A histidine on a surface helix marked this site on the bacterial enzyme 5-carboxymethyl-2-hydroxymuconate isomerase. The starting nanobody gathered its CDR2 around that ring, while its CDR3 lay between a second helix and a strand bearing an arginine. All structures and rankings here are model predictions, and none was measured in an experiment.

Target: MPHIVIEGPVSVEKFYQHFEVISRRQDDTIFKVKDVFINQEKDRVLLESIVVEDRILHVFYMVLTQQEMERVTVRLDPLTSPEKTAGVKRLIALIGHKLKSQHPDCRYSAHNLAGYLLP

Starting nanobody: EVQLVESGGGQVETGGSLRLSCQASGSIDRFPQMAWFRQRPGKEREFVATIFKKNNETTYGSSVKGRFTISRDNAKSTVYLQMNSLKPEDTAVYYCYADGSTGDSWGQGTQVTVSS

The predicted pose of the binder on its target:
């Protein structure tokens, strides 16, 4: 299961507050995050995600989970989980990058996306 | 896609101040955030400060908090980093960064050198 763990002063609520739609094309792959949702306890964020790759449409949710103030995980929602293609992994990595770019003093502490992570 | 050009770097003594500028080739008010990163000698590029479009909220790395201030001027398409009470540990190449829905942009960097 593709995932990223970010440790440091990172907040899914801050990510939600500043999120704006993603719509990118790289090579022949289209990446979109169309919408963002947060739960009542403000410790989970869902991202309505699309990857178009090799003319195949992947529609799914990514889940950001706040594990205390020092840890956030980025995962695929198991109920909508797509095929774990290169494009899907690249979009997960992009979300990890955005979290890190918004929150100083954070690091990737665990992942299984070698070759996909962004600085 | 926007081009970012940093300026204002140079040499300064410990305790001094510098103001960095990041000029964007287009409007900056559409970016969810703009930020400054730095790369110290022998270290990985690290986050310094960010300013968010929403309410101009700012966040700082722990090593610069209280000494550095990020700000922006949308009319001039410019982001600033005011660096006060500089220390030798602040010596680095400083990079401007813009996060956009269609892609990220990085400047080419400006050198800041703080002497003892």
């Amino acid at each position: 299961m593709p995932h990223i763990v970010i440790e440091g002063p990172v907040s899914v609520e801050k990510f939600y507050q500043h999120f704006e739609v993603i719509s990118r094309r790289q090579d022949d792959t289209i990446f979109k995050v169309k919408d963002v949702f947060i739960n009542q306890e403000k410790d989970r964020v869902l991202l309505e995600s699309i990857v178009v790759e090799d003319r195949i449409l992947h529609v799914f949710y990514m889940v950001l989970t706040q594990q205390e103030m020092e840890r956030v995980t980025v995962r695929l929602d198991p109920l909508t989980s797509p095929e774990k293609t290169a494009g899907v992994k690249r979009l997960i990595a992009l979300i990890g990058h955005k979290l890190k770019s918004q929150h100083p003093d954070c690091r990737y502490s665990a992942h299984n996306l070698a070759g996909y992570l962004l600085p | 896609e926007v081009q970012l050009v940093e300026s204002g770097g140079g040499q300064v003594e410990t305790g001094g101040s510098l103001r960095l500028s990041c000029q964007a080739s287009g409007s900056i008010d559409r970016f969810p955030q703009m930020a400054w990163f730095r790369q110290r000698p022998g270290k990985e590029r690290e986050f310094v400060a960010t300013i968010f479009k929403k309410n101009n909220e700012t966040t700082y790395g722990s090593s610069v908090k209280g000494r550095f201030t990020i700000s922006r001027d949308n009319a001039k398409s410019t982001v600033y980093l005011q660096m006060n009470s500089l220390k030798p540990e602040d010596t680095a190449v400083y990079y401007c960064y813009a996060d956009g829905s269609t892609g990220d942009s990085w400047g080419q960097g400006t050198q800041v050198t703080v002497s003892s």

Numbering runs sequentially along each chain rather than by an antibody scheme. Each mutant was built on, and compared with, the best design so far, called the working design.

## Mutant 1: T50R+K53L

In CDR2, T50 grazed the target's S101 and Q102, and K53 formed a salt bridge with its E20. The mutant ranked far lower and had no reliable pose. Arginine may have crowded a close approach, or leucine may have cost a useful charge pair.

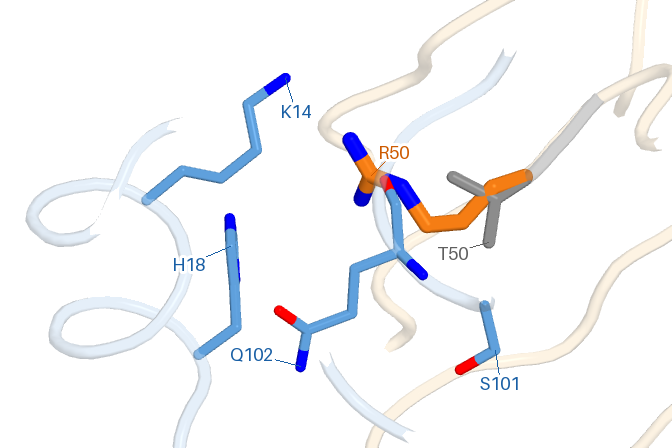
T50R overlaid on the earlier pose near target K14, H18, S101 and Q102, with the old side chain gray, the new one orange and target residues blue. In every panel, a dashed line is a polar contact in that particular model; the description keeps to bonds found in a majority of the models.

## Mutant 2: E57Y

E57, also in CDR2, lay against the target's H18 and hydrogen-bonded to it. Tyrosine here ranked far lower, leaving the binder's placement uncertain. A carboxylate probably suited this histidine and the nearby target K14 better than a bulky neutral ring.

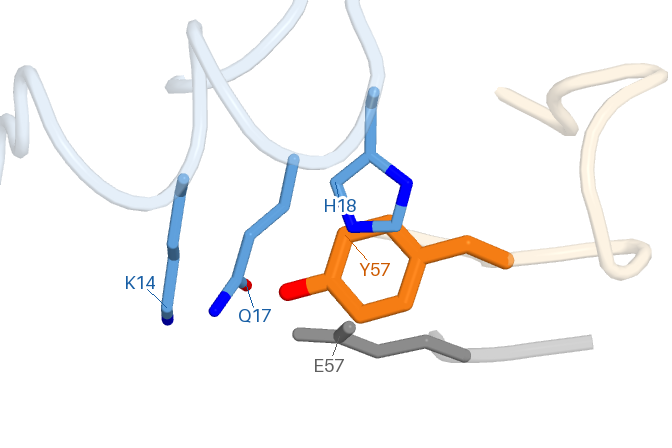
E57Y beside target K14, Q17 and H18.

## Mutant 3: F52L+D104S

F52 in CDR2 rested on the target's K14, H18 and Q102. D104 in CDR3 paired with target R24 and hydrogen-bonded to H97. Replacing both ranked far lower, and no convincing complex emerged. Losing either the aromatic face or the charge could have been responsible.

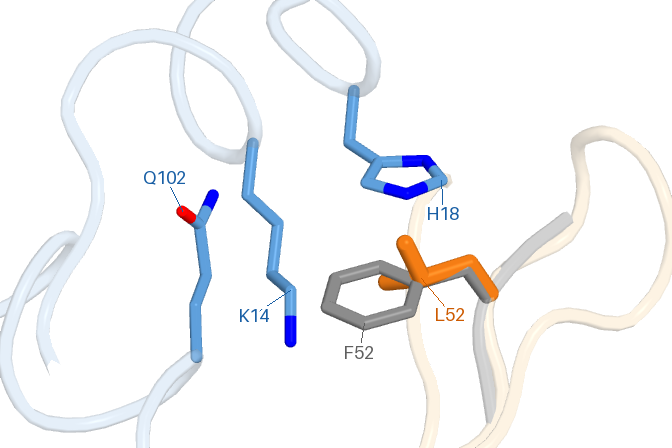
F52L overlaid on the earlier pose, with target K14, H18 and Q102.

## Mutant 4: K54Y+T102S

K54 in CDR2 leaned on the target's H18, while T102 in CDR3 only brushed its S23 and R24. This pair ranked far lower, without a dependable pose. A rigid ring may have fitted poorly beside the histidine, though the serine could also have contributed.

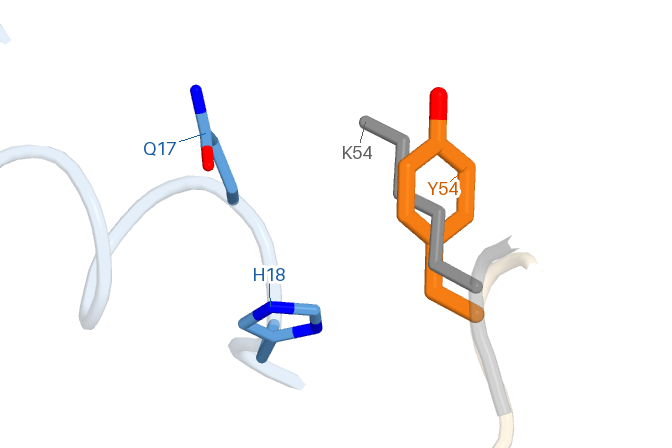
K54Y near target Q17 and H18.

## Mutant 5: F52W

This replacement enlarged the ring that covered the target's K14, H18 and Q102. It ranked lower. Tryptophan reached the same residues, but the binder's T59 lost its hydrogen bond to target K14, suggesting that the extra bulk disturbed its neighbours without adding a partner.

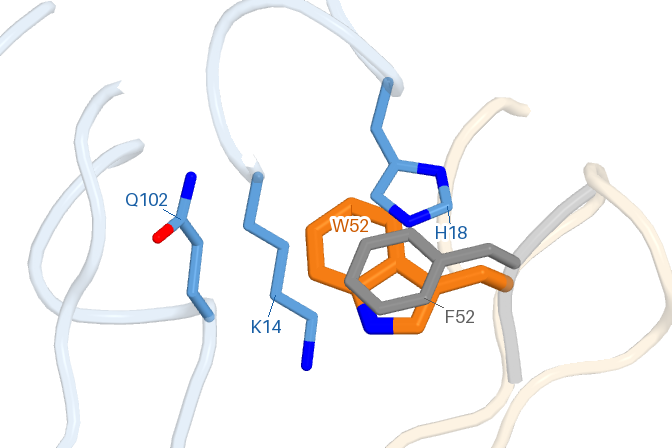
F52W against target K14, H18 and Q102.

## Mutant 6: D99F+G103E

In CDR3, D99 formed salt bridges with the target's R24 and K98, and G103 scarcely reached R24. The mutant ranked higher and became the working design.

F99 settled against target I22, L94, H97, R24 and K98, while E103 stayed peripheral. The binder's T50 and T59 gained hydrogen bonds to the backbone of target S101 and Q102, respectively. T59 also left target K14 and P104 for H103, and the binder's S62 lost one hydrogen bond to target D105.

Arginine and lysine have long aliphatic stems, so a patch that looks charged can also accommodate a ring. That plausibly explained the gain, although neither replacement was tested alone.

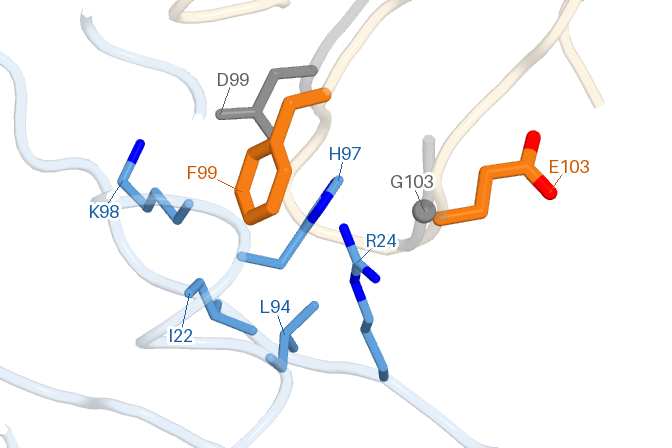
D99F+G103E with target I22, R24, L94, H97 and K98.

## Mutant 7: P32I+Y97Q

P32 in CDR1 rested on the target's E20, and Y97 in CDR3 hydrogen-bonded to its H97. Together the replacements ranked higher, and both were carried forward. I32 and Q97 kept those contacts, while the framework drew in: binder F37 met target H97 and P119, and binder F47 met target K100. A slimmer residue at 97 or a less constrained backbone at 32 may have allowed closer seating.

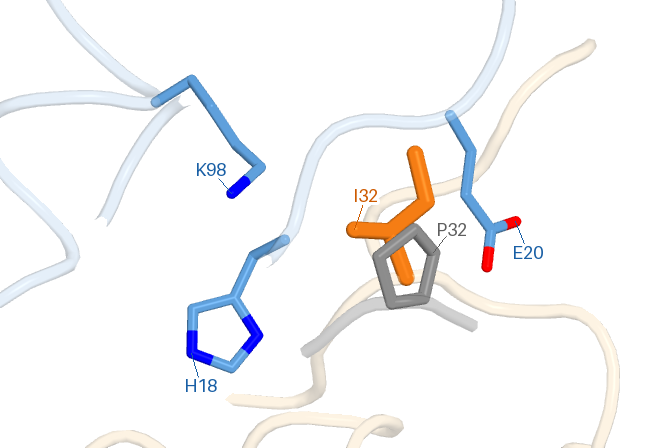
P32I near target H18, E20 and K98.

## Mutant 8: E57K+S101N

By now E57 had a salt bridge with the target's K14 as well as its bond to H18. The binder's S101, in CDR3, hydrogen-bonded to the backbone of target V21 and paired main chain to main chain with S23. The result ranked far lower and could not be placed with confidence. Lysine would be expected to repel target K14, and asparagine may have been too large for the strand edge.

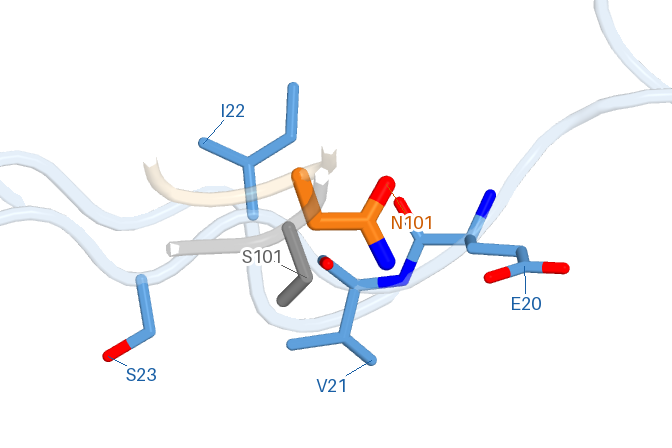
S101N overlaid on the earlier pose, along target E20, V21, I22 and S23.

## Mutant 9: Q33T+E57K

Q33 in CDR1 lay against the target's K98 and hydrogen-bonded to both K98 and S101. Shortening it, while reversing the charge that faced target K14 and H18, ranked far lower. No trustworthy pose remained. The charge reversal was again suspect, but threonine may also have fallen short of glutamine's partners.

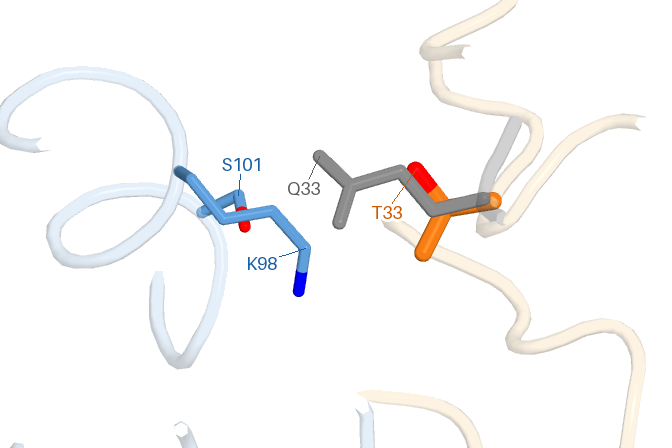
Q33T overlaid on the earlier pose, facing target K98 and S101.

## Mutant 10: K53L+G100Y

K53 still paired with the target's E20, and G100 in CDR3 hydrogen-bonded through its backbone to target R24. The ranking came out far lower, with the docking unresolved. Glycine permits close approaches and backbone angles that tyrosine does not, though the missing lysine charge was another possible cause.

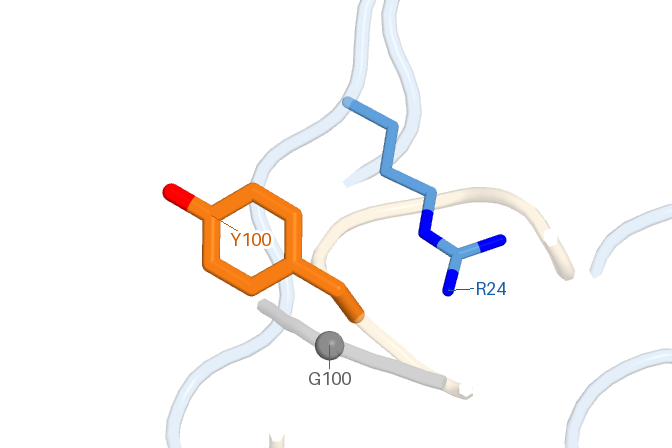
G100Y overlaid on the earlier pose beside target R24.

## Mutant 11: F99H+G100D

F99 lay on the target's R24, L94, H97 and K98, next to the backbone bond from G100 to R24. This mutant ranked far lower and lacked a credible pose. Histidine may have been too polar for the patch, or aspartate, despite complementing arginine, may have distorted the glycine's stretch of loop.

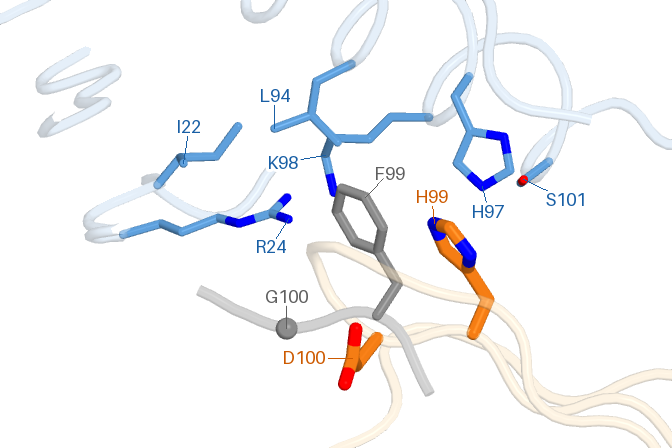
F99H+G100D among target I22, R24, L94, H97, K98 and S101.

## Mutant 12: N55Y

N55 in CDR2 had no persistent contact with the target. Its replacement ranked far lower. Tyrosine found no steady partner either. The binder's Q33 traded its bonds to target K98 and S101 for one to the S101 backbone, F99 reached that same serine, and F37 left target H97. These shifts did not readily explain the drop; asparagine may have supported the CDR2 turn.

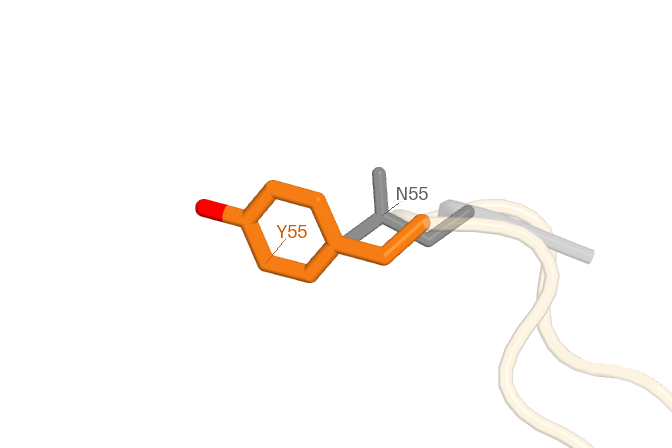
N55Y, with no target residue close enough to be drawn.

## Mutant 13: G100Y+T102D

G100 held its backbone bond to the target's R24, and T102 skimmed S23 and R24. With both replaced, the design ranked far lower and its orientation was uncertain. Every mutant that gave position 100 a side chain had now fared badly, consistent with a need for glycine, although each carried a second replacement.

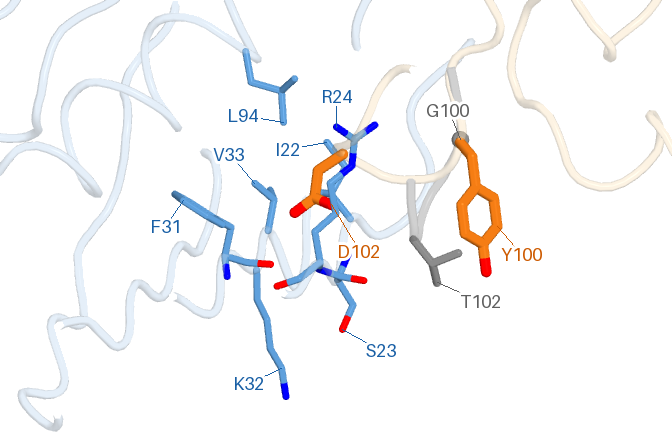
G100Y+T102D overlaid on the earlier pose, near target I22, S23, R24, F31, K32, V33 and L94.

## Mutant 14: E103Y

E103 in CDR3 had come to hydrogen-bond to the target's R24 through its backbone. Tyrosine ranked higher and entered the working design. The new ring hardly touched R24. Elsewhere, binder Q33 exchanged its bond to target K98 for one to the S101 backbone, F99 reached that serine, and F37 withdrew from target H97 and P119. Similar shifts had accompanied the fall with N55Y, so the contacts left this gain unexplained.

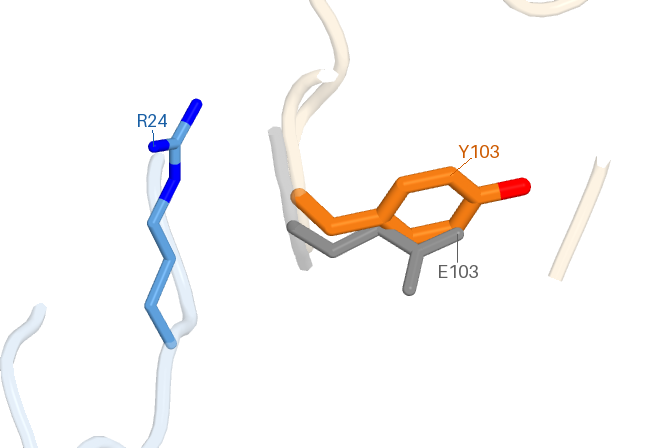
E103Y beside target R24.

## Mutant 15: D104W

D104 formed a salt bridge with the target's R24. On its own, tryptophan ranked far lower, and the prediction gave no firm pose. Lost charge and added bulk could both have mattered, but the earlier decline of the mutant carrying the small, neutral D104S was consistent with a role for the acid.

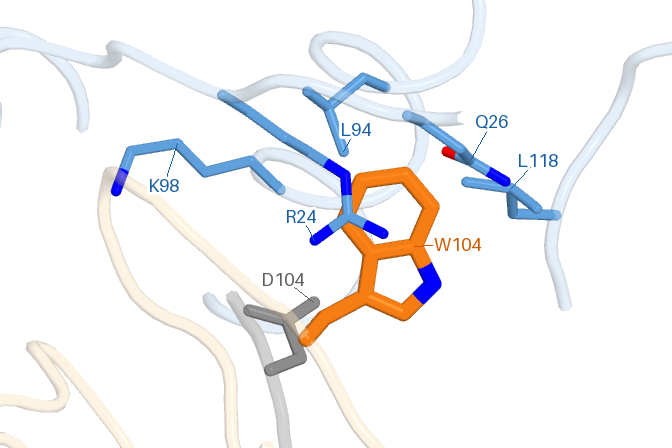
D104W near target R24, Q26, L94, K98 and L118.

## Mutant 16: F99Y

F99 now rested against the target's S101. Adding a hydroxyl to its ring ranked far lower. Y99 touched target H97 as well as S101, and the backbone of binder Y60 gained a bond to target H103. However, binder R45 left target P119, and T50 lost its bond to the target's S101 backbone. The hydroxyl may have been hard to accommodate, shifting the binder; a preference for a nonpolar ring would also fit the results with aspartate and histidine.

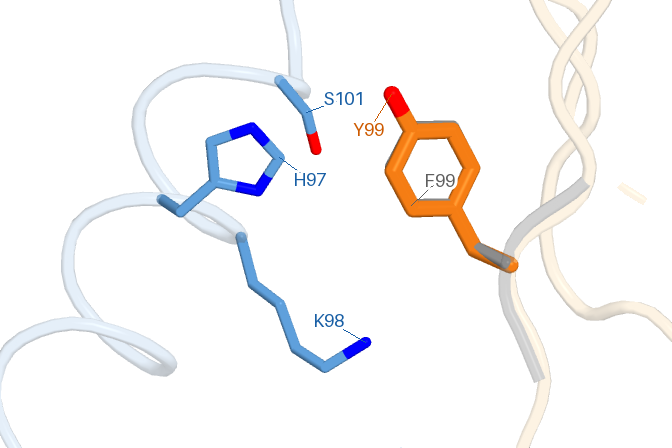
F99Y with target H97, K98 and S101.

## Mutant 17: T102Y+Y103K

Both CDR3 residues were marginal, T102 grazing the target's S23 and R24, and Y103 just reaching R24. The pair ranked far lower, with no well-defined complex. Lysine may have been unwelcome near the arginine, or the tyrosine at 102 may have unsettled the loop.

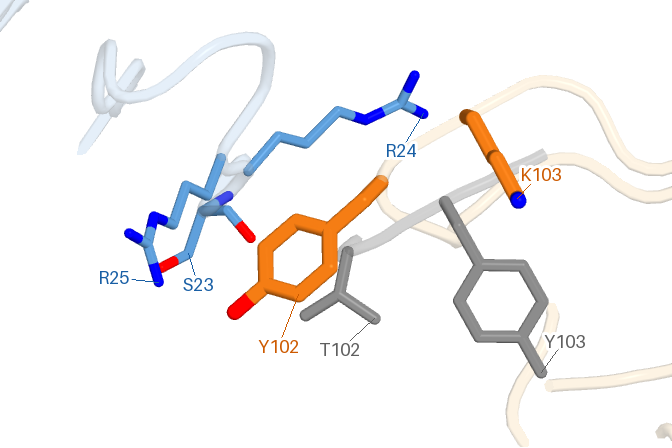
T102Y+Y103K overlaid on the earlier pose, near target S23, R24 and R25.

## Mutant 18: R30K+F52L

R30 in CDR1 made glancing contact with the target's E20, and F52 still covered its K14, H18 and Q102. This combination ranked far lower and yielded no reliable arrangement. Since R30K conserved the charge at a peripheral position, losing the flat ring seemed the likelier cause, though F52L was never isolated.

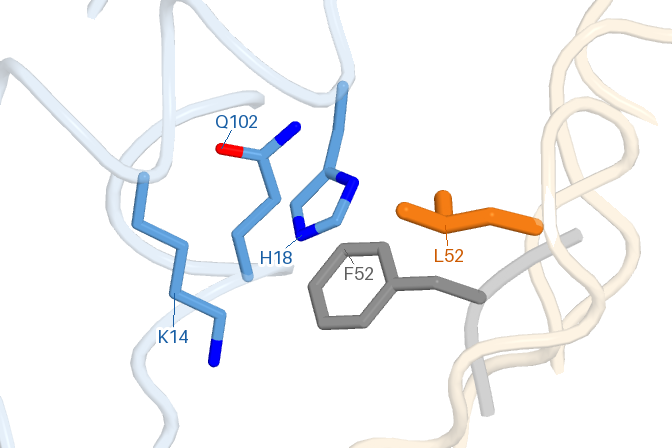
F52L beside target K14, H18 and Q102.

## The resulting design

The best design was mutant 14, which differed from the start by P32I+Y97Q+D99F+G103Y. It ranked far higher than the starting nanobody, and its interface was predicted with confidence.

Final nanobody: EVQLVESGGGQVETGGSLRLSCQASGSIDRFIQMAWFRQRPGKEREFVATIFKKNNETTYGSSVKGRFTISRDNAKSTVYLQMNSLKPEDTAVYYCQAFGSTYDSWGQGTQVTVSS

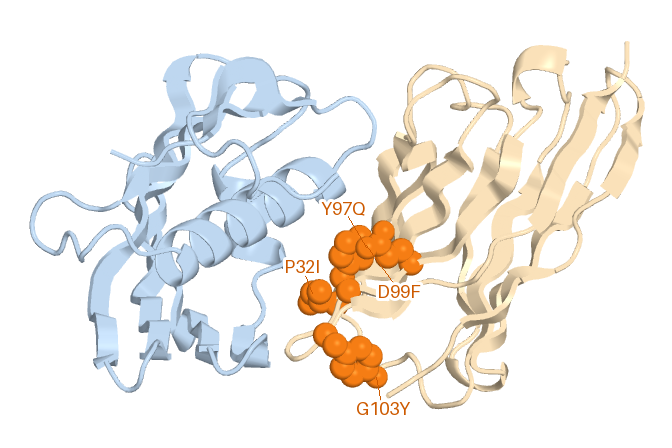
The whole final complex, with the target pale blue, the binder pale orange and side chains that differ from the start shown as orange spheres.

## What this target wants

Around the target's K14, H18 and Q102, the predictions favored phenylalanine at binder position 52 and glutamate at 57, with K54 alongside. Tryptophan at 52 and tyrosine at 57 each ranked lower alone, and mutants with leucine at 52 or lysine at 57 also fared poorly.

Along the target strand, they favored aspartate at binder 104 opposite R24 and, on evidence from paired replacements, glycine at 100 and a small serine at 101 to make backbone hydrogen bonds. Near the helix bearing the target's S101, they favored a nonpolar phenylalanine at binder 99, where even an added hydroxyl was costly. Polar residues at binder 33, 50 and 59 bonded to that helix's end, while I32 covered target H18 and E20, and framework R45, F47 and S62 extended the contact to target P119, P104 and D105.

Tyrosine at binder 103 was preferred to glutamate for reasons that stayed unclear. Elsewhere, the predictions argued against extra bulk in CDR2, even at the noncontacting N55, and against losing the acids that faced the target's K14 and R24 from positions 57 and 104.